# Mutating a minibinder against a Butyrivibrio DUF2087 protein

The target is a DUF2087 domain-containing protein from an unclassified Butyrivibrio, or possibly one domain of it: MYSLHPEIFNTKILDIIQEESDESALQKKRDNQYRQKVLDAFFEYGRLKSIPTQKKKERIILEEIAKAFEMGRIYPEREVNLIIADFHDDFCTLRRDLIGERIMARDASGYWLIPPVQK

The starting design is a minibinder of 77 residues: QNSEGQKARDDAEIAFLERMLAIMDAFEERHGPSLTTPEAKAALKAMFGLTPVEFKVLKRRHKRRLAELRDKRRRQQ

Co-folded model of the target and the binder:
Amino acid sequence: MYSLHPEIFNTKILDIIQEESDESALQKKRDNQYRQKVLDAFFEYGRLKSIPTQKKKERIILEEIAKAFEMGRIYPEREVNLIIADFHDDFCTLRRDLIGERIMARDASGYWLIPPVQK
Amino acid sequence: QNSEGQKARDDAEIAFLERMLAIMDAFEERHGPSLTTPEAKAALKAMFGLTPVEFKVLKRRHKRRLAELRDKRRRQQ
């Protein structure tokens, strides 16, 4: 009957943790590559050529547009429209979708970015 | 209009956009990138006739146009 050393168990735990970390990093790289492909396909010189019909692609586009807004600032609708219209003429659809995807929120005071979930 | 006339107009627009963007960059350096203080807003209105959001949108449009023209010029060389 072989005796198991504590060092062997600790090594296996570290190997498992390392493998999970490696898979997470690889998945993050794939997600970034897909994101860049979508941005390259739908943007030209910082303008949106068309609004994607697939929700996953549209979310990426909306997140990119959201970068034009400052966190912690409340915008009147007029200013939101000005910012979004510089990306695409159909700013009403994009504004609605930013709210619907919970990237932005609004109330009677105006519009603001919702902080991203910490990862 | 011939291709040399179009190139001259494009070069002039590039020079204008480069100068305008330099002026806009200097303004942001002086007053901070958010342009939210009353002093920055007053100076911005006086110098450009714009609100802070209008200024940032116009700056993005100038950068986009400049990039388009530089790529056009590069393709024609």
């Amino acid at each position: 009957m072989y005796s198991l050393h504590p060092e062997i168990f600790n090594t296996k735990i570290l190997d498992i943790i390392q493998e999970e970390s490696d898979e997470s990093a690889l998945q993050k790289k794939r997600d970034n590559q897909y994101r860049q492909k979508v941005l390259d396909a739908f943007f030209e010189y910082g303008r949106l050529k068309s609004i994607p019909t697939q929700k996953k692609k549209e979310r990426i586009i909306l997140e990119e547009i959201a970068k034009a807004f400052e966190m912690g600032r409340i915008y009147p609708e007029r200013e939101v429209n000005l910012i979004i219209a510089d990306f695409h003429d159909d700013f009403c659809t994009l504004r609605r979708d930013l709210i619907g995807e919970r990237i932005m929120a609004r109330d009677a005071s105006g519009y603001w970015l919702i902080p991203p979930v910490q990862k | 209009q011939n291709s040399e006339g179009q190139k001259a107009r494009d070069d002039a627009e590039i020079a204008f956009l480069e100068r305008m963007l330099a002026i806009m960059d200097a303004f942001e350096e002086r007053h901070g990138p958010s342009l939210t203080t009353p002093e920055a807003k007053a100076a911005l209105k006086a110098m450009f006739g714009l609100t802070p959001v209008e200024f940032k949108v116009l700056k993005r449009r100038h950068k986009r146009r400049l990039a388009e023209l530089r790529d056009k010029r590069r393709r024609q060389q």

The site on the target combines helical residues (E79, L82, I83, D86 and F87) with loop residues (Y45, G46, R47, E70, R73 and Y75), so hydrophobic side chains lie among charges of both signs. The binder meets it mainly with helix 3, from V53 to D71. All structures here are predicted, and every statement about binding is computed from their interfaces rather than measured. Each mutation is made in the binder, on the best design so far.

1. T36Y changes a loop threonine that only grazes target R73. There is reason to expect that this mutation makes binding stronger, and it is carried forward. Y36 rests against target E70 and R73, probably because its ring reaches a surface that the short threonine leaves mostly uncovered.

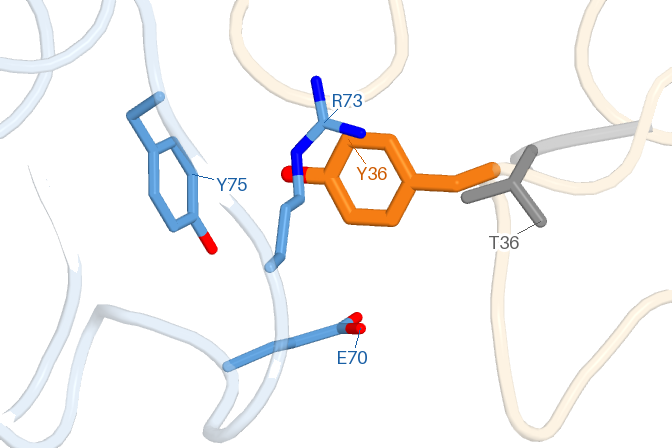
T36Y is shown with target E70, R73 and Y75, with the old side chain in gray, the new one in orange and the target's residues in blue. Only one of the repeated predictions is pictured each time, with dashes for its possible hydrogen bonds; the description keeps to bonds found in a majority of the models.

2. R64L replaces a helix 3 arginine that lies against target Y45 and R47 and forms a salt bridge with target D86. The variant is predicted to bind far less strongly than the best design so far and is dropped. It cannot be placed reliably on the target. Leucine removes a positive charge from beside target R47, but any relief is probably outweighed by the loss of arginine's reach and salt bridge.

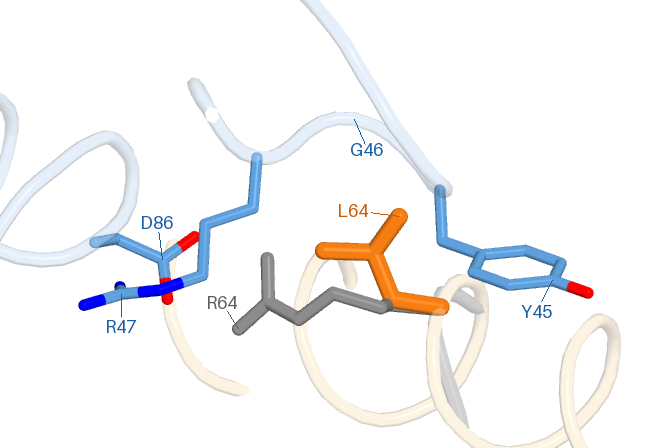
R64L is laid onto the earlier design's pose, beside target Y45, G46, R47 and D86.

3. V57R puts an arginine in place of a helix 3 valine that touches target I83 and D86. This variant is modelled as binding far less tightly, so the valine stays. No dependable bound arrangement emerges. An arginine near an aspartate can look attractive, but a space that suits valine may have no room for a long, charged side chain.

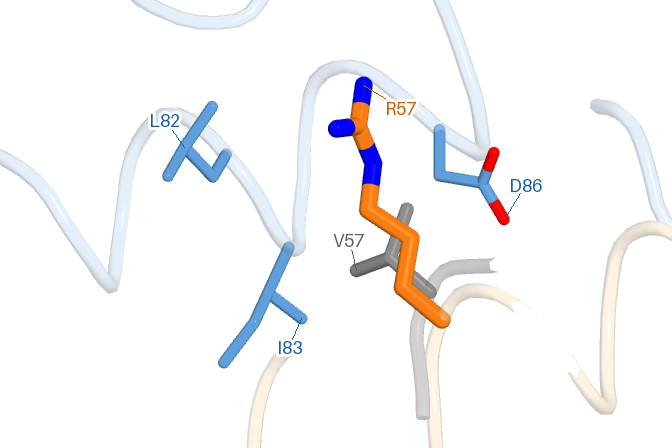
V57R is shown with target L82, I83 and D86.

4. R61Y changes a helix 3 arginine that, in the best design so far, forms a salt bridge with target D86. The mutation is expected to make binding much weaker and is not kept. The model leaves the binder's placement uncertain. Losing a positive charge near the aspartate, adding a rigid ring, or both could be responsible.

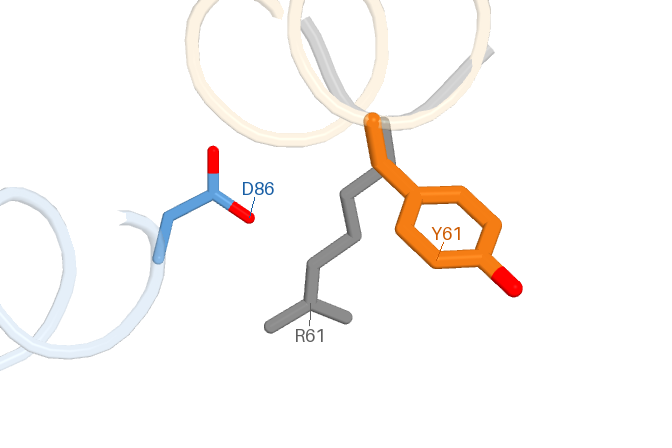
R61Y is superimposed on the earlier design's pose, next to target D86.

5. S34N alters a loop serine in marginal contact with target E70. The variant is computed to bind about as strongly as the best design so far and is not adopted. N34 has no lasting contact with the target, and binder V53 loses its contact with target L82. Neither difference appears to matter much.

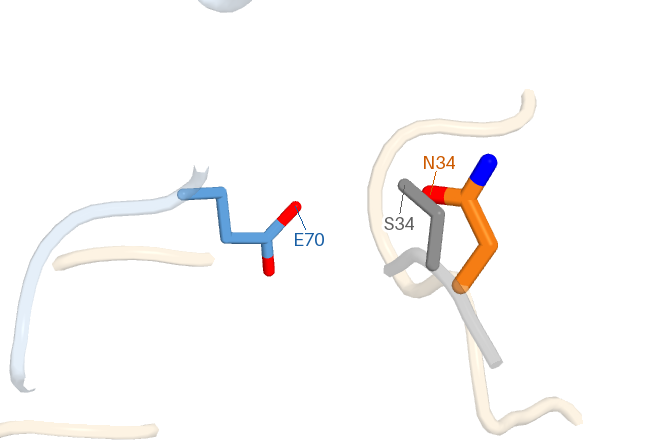
S34N is shown with target E70.

6. E68Q turns a helix 3 glutamate lying against target Y45 into its neutral amide. The prediction is tighter binding, and the mutation joins T36Y in the best design so far. Q68 lies against the same tyrosine, so the contacts alone do not explain the gain. One possibility is that a neutral group is easier than a carboxylate to shield from water beside an aromatic ring.

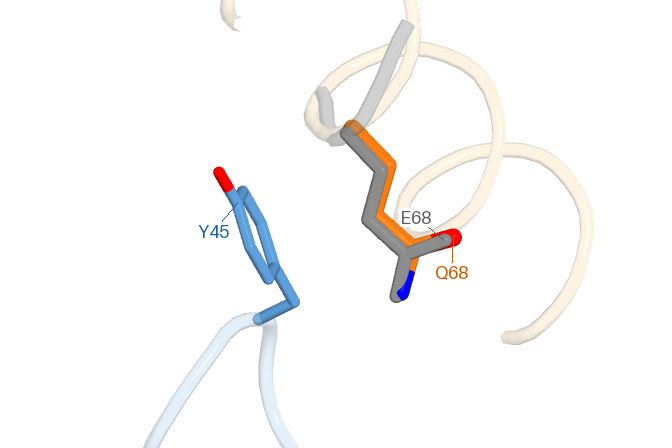
E68Q is shown with target Y45.

7. E28M replaces a helix 1 glutamate that makes no consistent contact with the target. Binding is expected to be neither stronger nor weaker, and E28 stays. The methionine also fails to engage the target, which fits the result. Binder V57 loses its contact with target I83 at no evident cost.

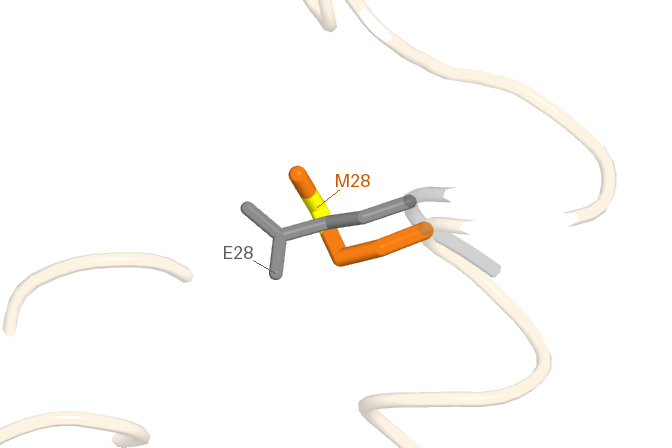
E28M is shown with no target residue close enough to draw.

8. V53I adds one carbon to a helix 3 valine nestled among target Y75, E79, L82 and I83. The variant is predicted to bind far less strongly than the best design so far and is discarded. I53 touches the same residues, while binder V57 loses contact with target I83. That loss is harmless in design 7, so the contacts offer no clear explanation. The larger side chain may simply fit poorly in a tight space.

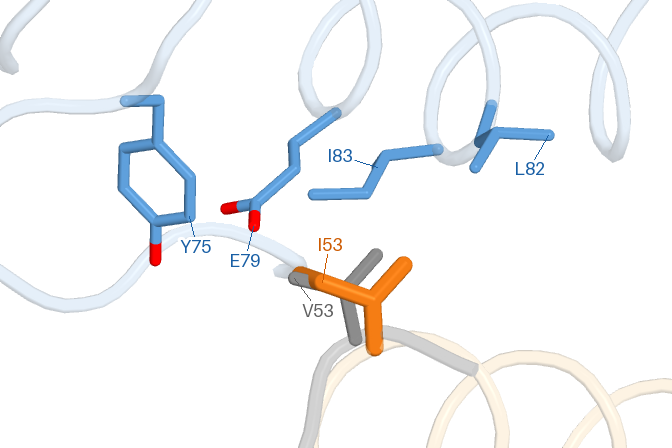
V53I is shown with target Y75, E79, L82 and I83.

9. E28M and A67K are made together. E28 in helix 1 has no stable partner on the target, whereas A67 in helix 3 touches target Y45. Modelled binding is far weaker, and the pair is rejected. There is no trustworthy complex to inspect. Since E28M alone changes little, the lysine or its combination with methionine is the likely cause.

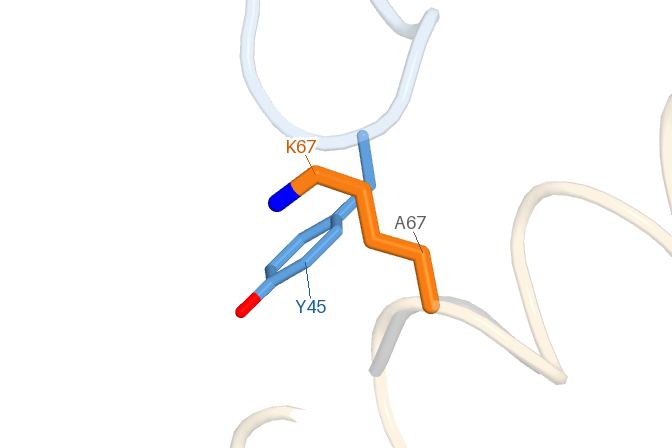
A67K is laid onto the earlier design's pose, beside target Y45.

10. R64M returns to the arginine that pairs with target D86 and lies along target Y45 and R47. In the best design so far, it also hydrogen bonds to the backbone of target Y45 and D86. There is reason to expect much weaker binding, so R64 remains. The variant has no well-defined position on the target. Methionine is long and flexible but uncharged, which suggests that hydrophobic contact alone is insufficient here.

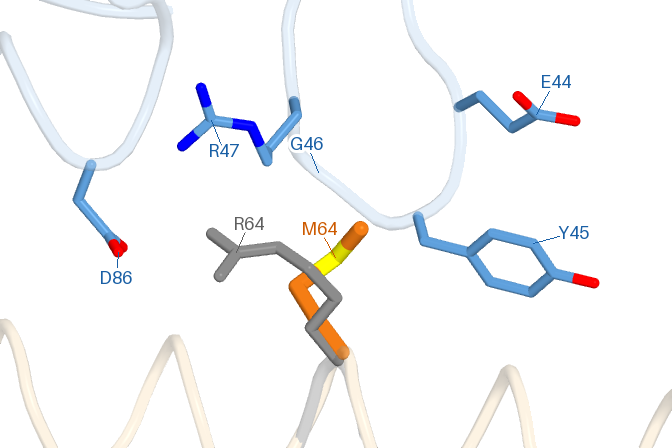
R64M is superimposed on the earlier design's pose, with target E44, Y45, G46, R47 and D86.

11. D11E lengthens an acidic side chain in helix 1 that has no regular contact with the target. Predicted binding is about as strong as that of the best design so far, which keeps D11. E11 finds no target partner either, and little effect is plausible when the charge is preserved outside the interface.

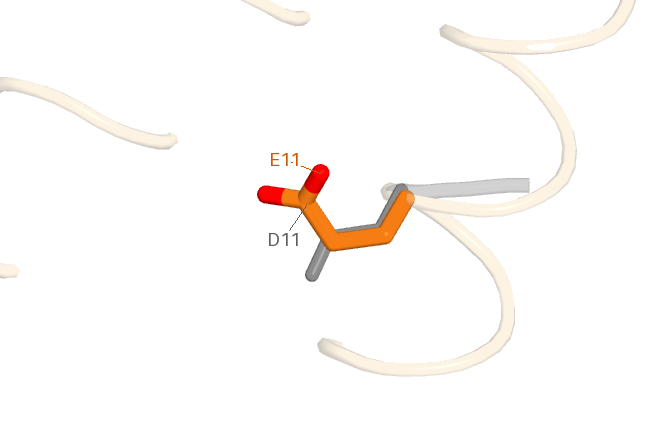
D11E is shown with no target residue near enough to appear.

12. V53A and R60V shorten two side chains in helix 3. V53 sits among target Y75, E79, L82 and I83. R60 forms a salt bridge with target D86, hydrogen bonds to the backbone of target G46 and leans on target F87. The variant is computed to bind far less tightly, and neither mutation is kept. Its bound structure is uncertain. Both hydrophobic packing and polar anchoring probably suffer, but their shares of the loss cannot be separated.

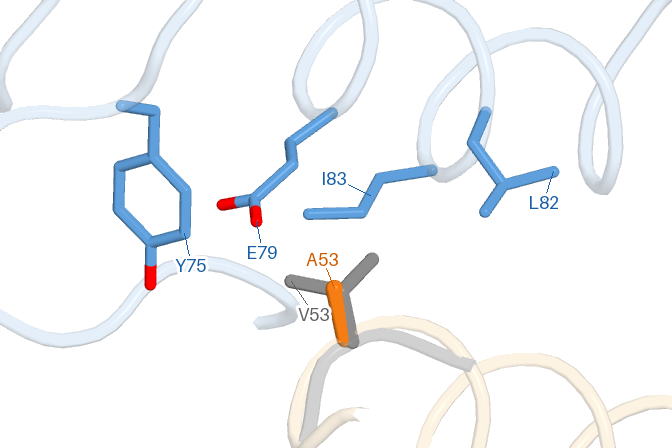
V53A is laid onto the earlier design's pose, among target Y75, E79, L82 and I83.

13. N2S and R19V change a loop residue near the N-terminus and a helix 1 residue, neither in sustained contact with the target. Together they are expected to strengthen binding, and both are carried forward with T36Y and E68Q. S2 and V19 do not engage the target either, so contacts do not explain the gain. An indirect effect on the binder's fold or charge is possible, and neither mutation can be credited alone.

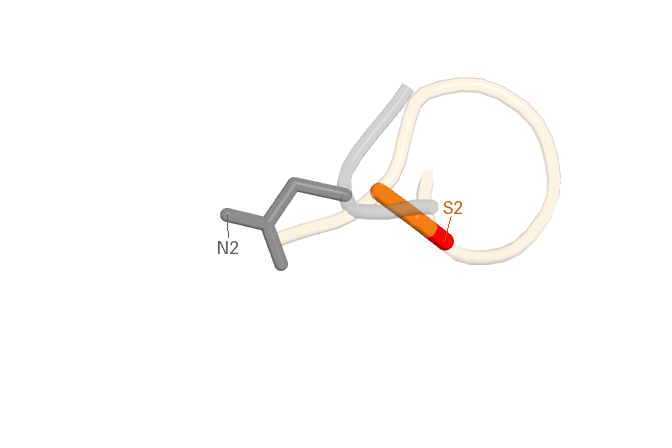
N2S is shown with no target residue close enough to draw.

14. R64K keeps the positive charge of the arginine that contacts target Y45, R47 and D86. The variant is predicted to bind far less strongly than the best design so far and is set aside. The model finds no convincing way to seat it. Charge alone seems insufficient, perhaps because lysine's amine cannot reproduce the flat shape and hydrogen bonding of arginine's guanidinium group.

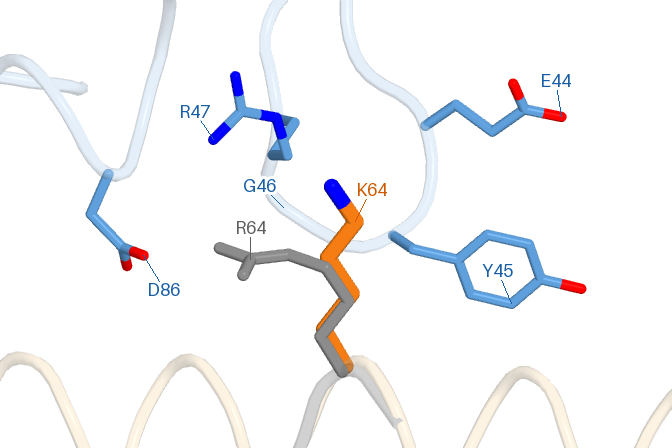
R64K is laid onto the earlier design's pose, with target E44, Y45, G46, R47 and D86.

15. L35I swaps a loop leucine with no persistent target contact for its isomer. The variant is modelled as binding about as tightly, and L35 is retained. I35 gains no contact, and binder R64 loses its hydrogen bonds to the backbone of target Y45 and D86. Those particular bonds are therefore unlikely to be the whole reason that position 64 favors arginine.

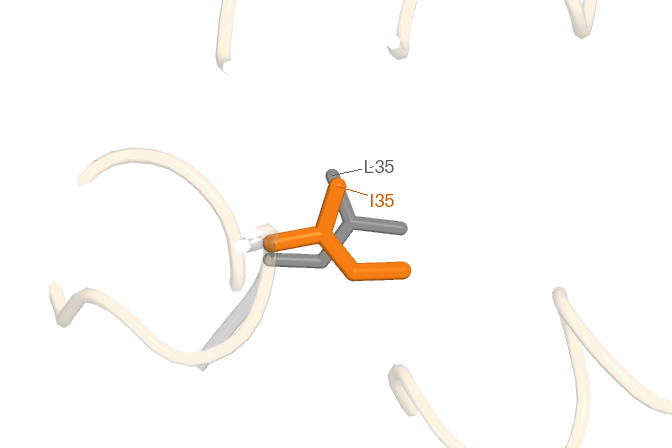
L35I is shown with no target residue near enough to appear.

16. R64A cuts the arginine back to a methyl group, removing the atoms that reach target Y45, R47 and D86. Much weaker binding is expected, and the mutation is dropped. No reliable complex is predicted. Alanine is unlikely to crowd anything, so the losses at this position more probably reflect what arginine supplies than clashes caused by its replacements.

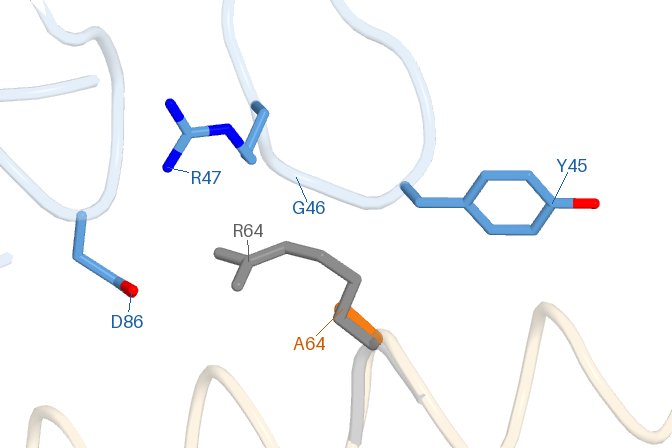
R64A is superimposed on the earlier design's pose, beside target Y45, G46, R47 and D86.

17. V57A shrinks the helix 3 valine, which at this stage rests on target D86. Computed binding is far weaker than for the best design so far, so V57 stays. The variant's placement is unresolved. Taken with V57R, this suggests a space that needs a compact side chain with enough bulk to fill it.

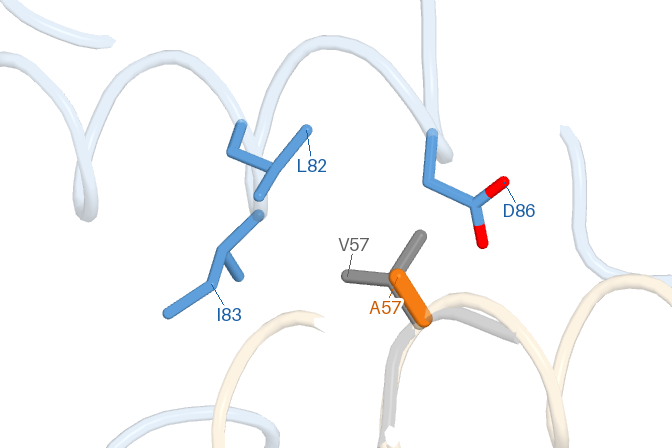
V57A is laid onto the earlier design's pose, with target L82, I83 and D86.

18. H31Y and A67K change a helix 1 histidine without a settled target contact and the helix 3 alanine beside target Y45. The variant is predicted to bind about as tightly as the best design so far and is not adopted. Y31 stays out of the interface, and K67 maintains the contact with target Y45. Binder E54 gains a salt bridge with target R78, and binder R60 a hydrogen bond to the backbone of target D86, without a clear benefit. Compared with design 9, this suggests that tolerance of K67 depends on the rest of the sequence.

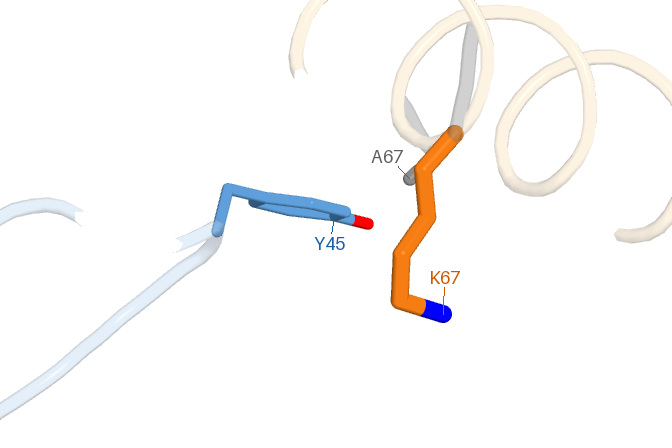
A67K is shown with target Y45.

The best design overall is design 13, which carries N2S, R19V, T36Y and E68Q. Its interface is modelled with confidence, and it is predicted to bind far more strongly than the starting design. Its sequence is: QSSEGQKARDDAEIAFLEVMLAIMDAFEERHGPSLYTPEAKAALKAMFGLTPVEFKVLKRRHKRRLAQLRDKRRRQQ

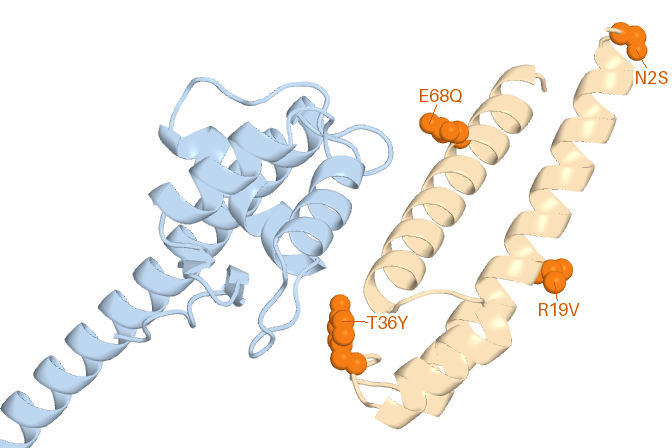
The final complex is shown with the target in pale blue, the binder in pale orange and the side chains that differ from the start as orange spheres.

For this target, the predictions favor a binder helix that brings arginines to target D86. The clearest case is binder R64, which also lies along target Y45 and R47, and for which leucine, methionine, lysine and alanine are all poor substitutes. Binder R60 links target G46, D86 and F87, although it is mutated only together with V53. Binder R61 is preferred to tyrosine, even though it has no consistent contact in the final complex.

Beside these charges, the predictions favor valine at binder position 53, against target Y75, E79, L82 and I83, and at position 57, against target D86. Target Y45 is covered by binder A67, Q68 and the hydrogen-bonding D71, with a neutral amide preferred to an acid at 68. In the binder's loop, tyrosine is favored at 36 against target E70 and R73, while the hydrogen-bonding S34 appears less critical. S2 and V19 are favored as a pair, for reasons the contacts do not reveal. The changes that the predictions most clearly advise against are replacing R64, enlarging V53 even to isoleucine, and making position 57 either smaller or long and charged.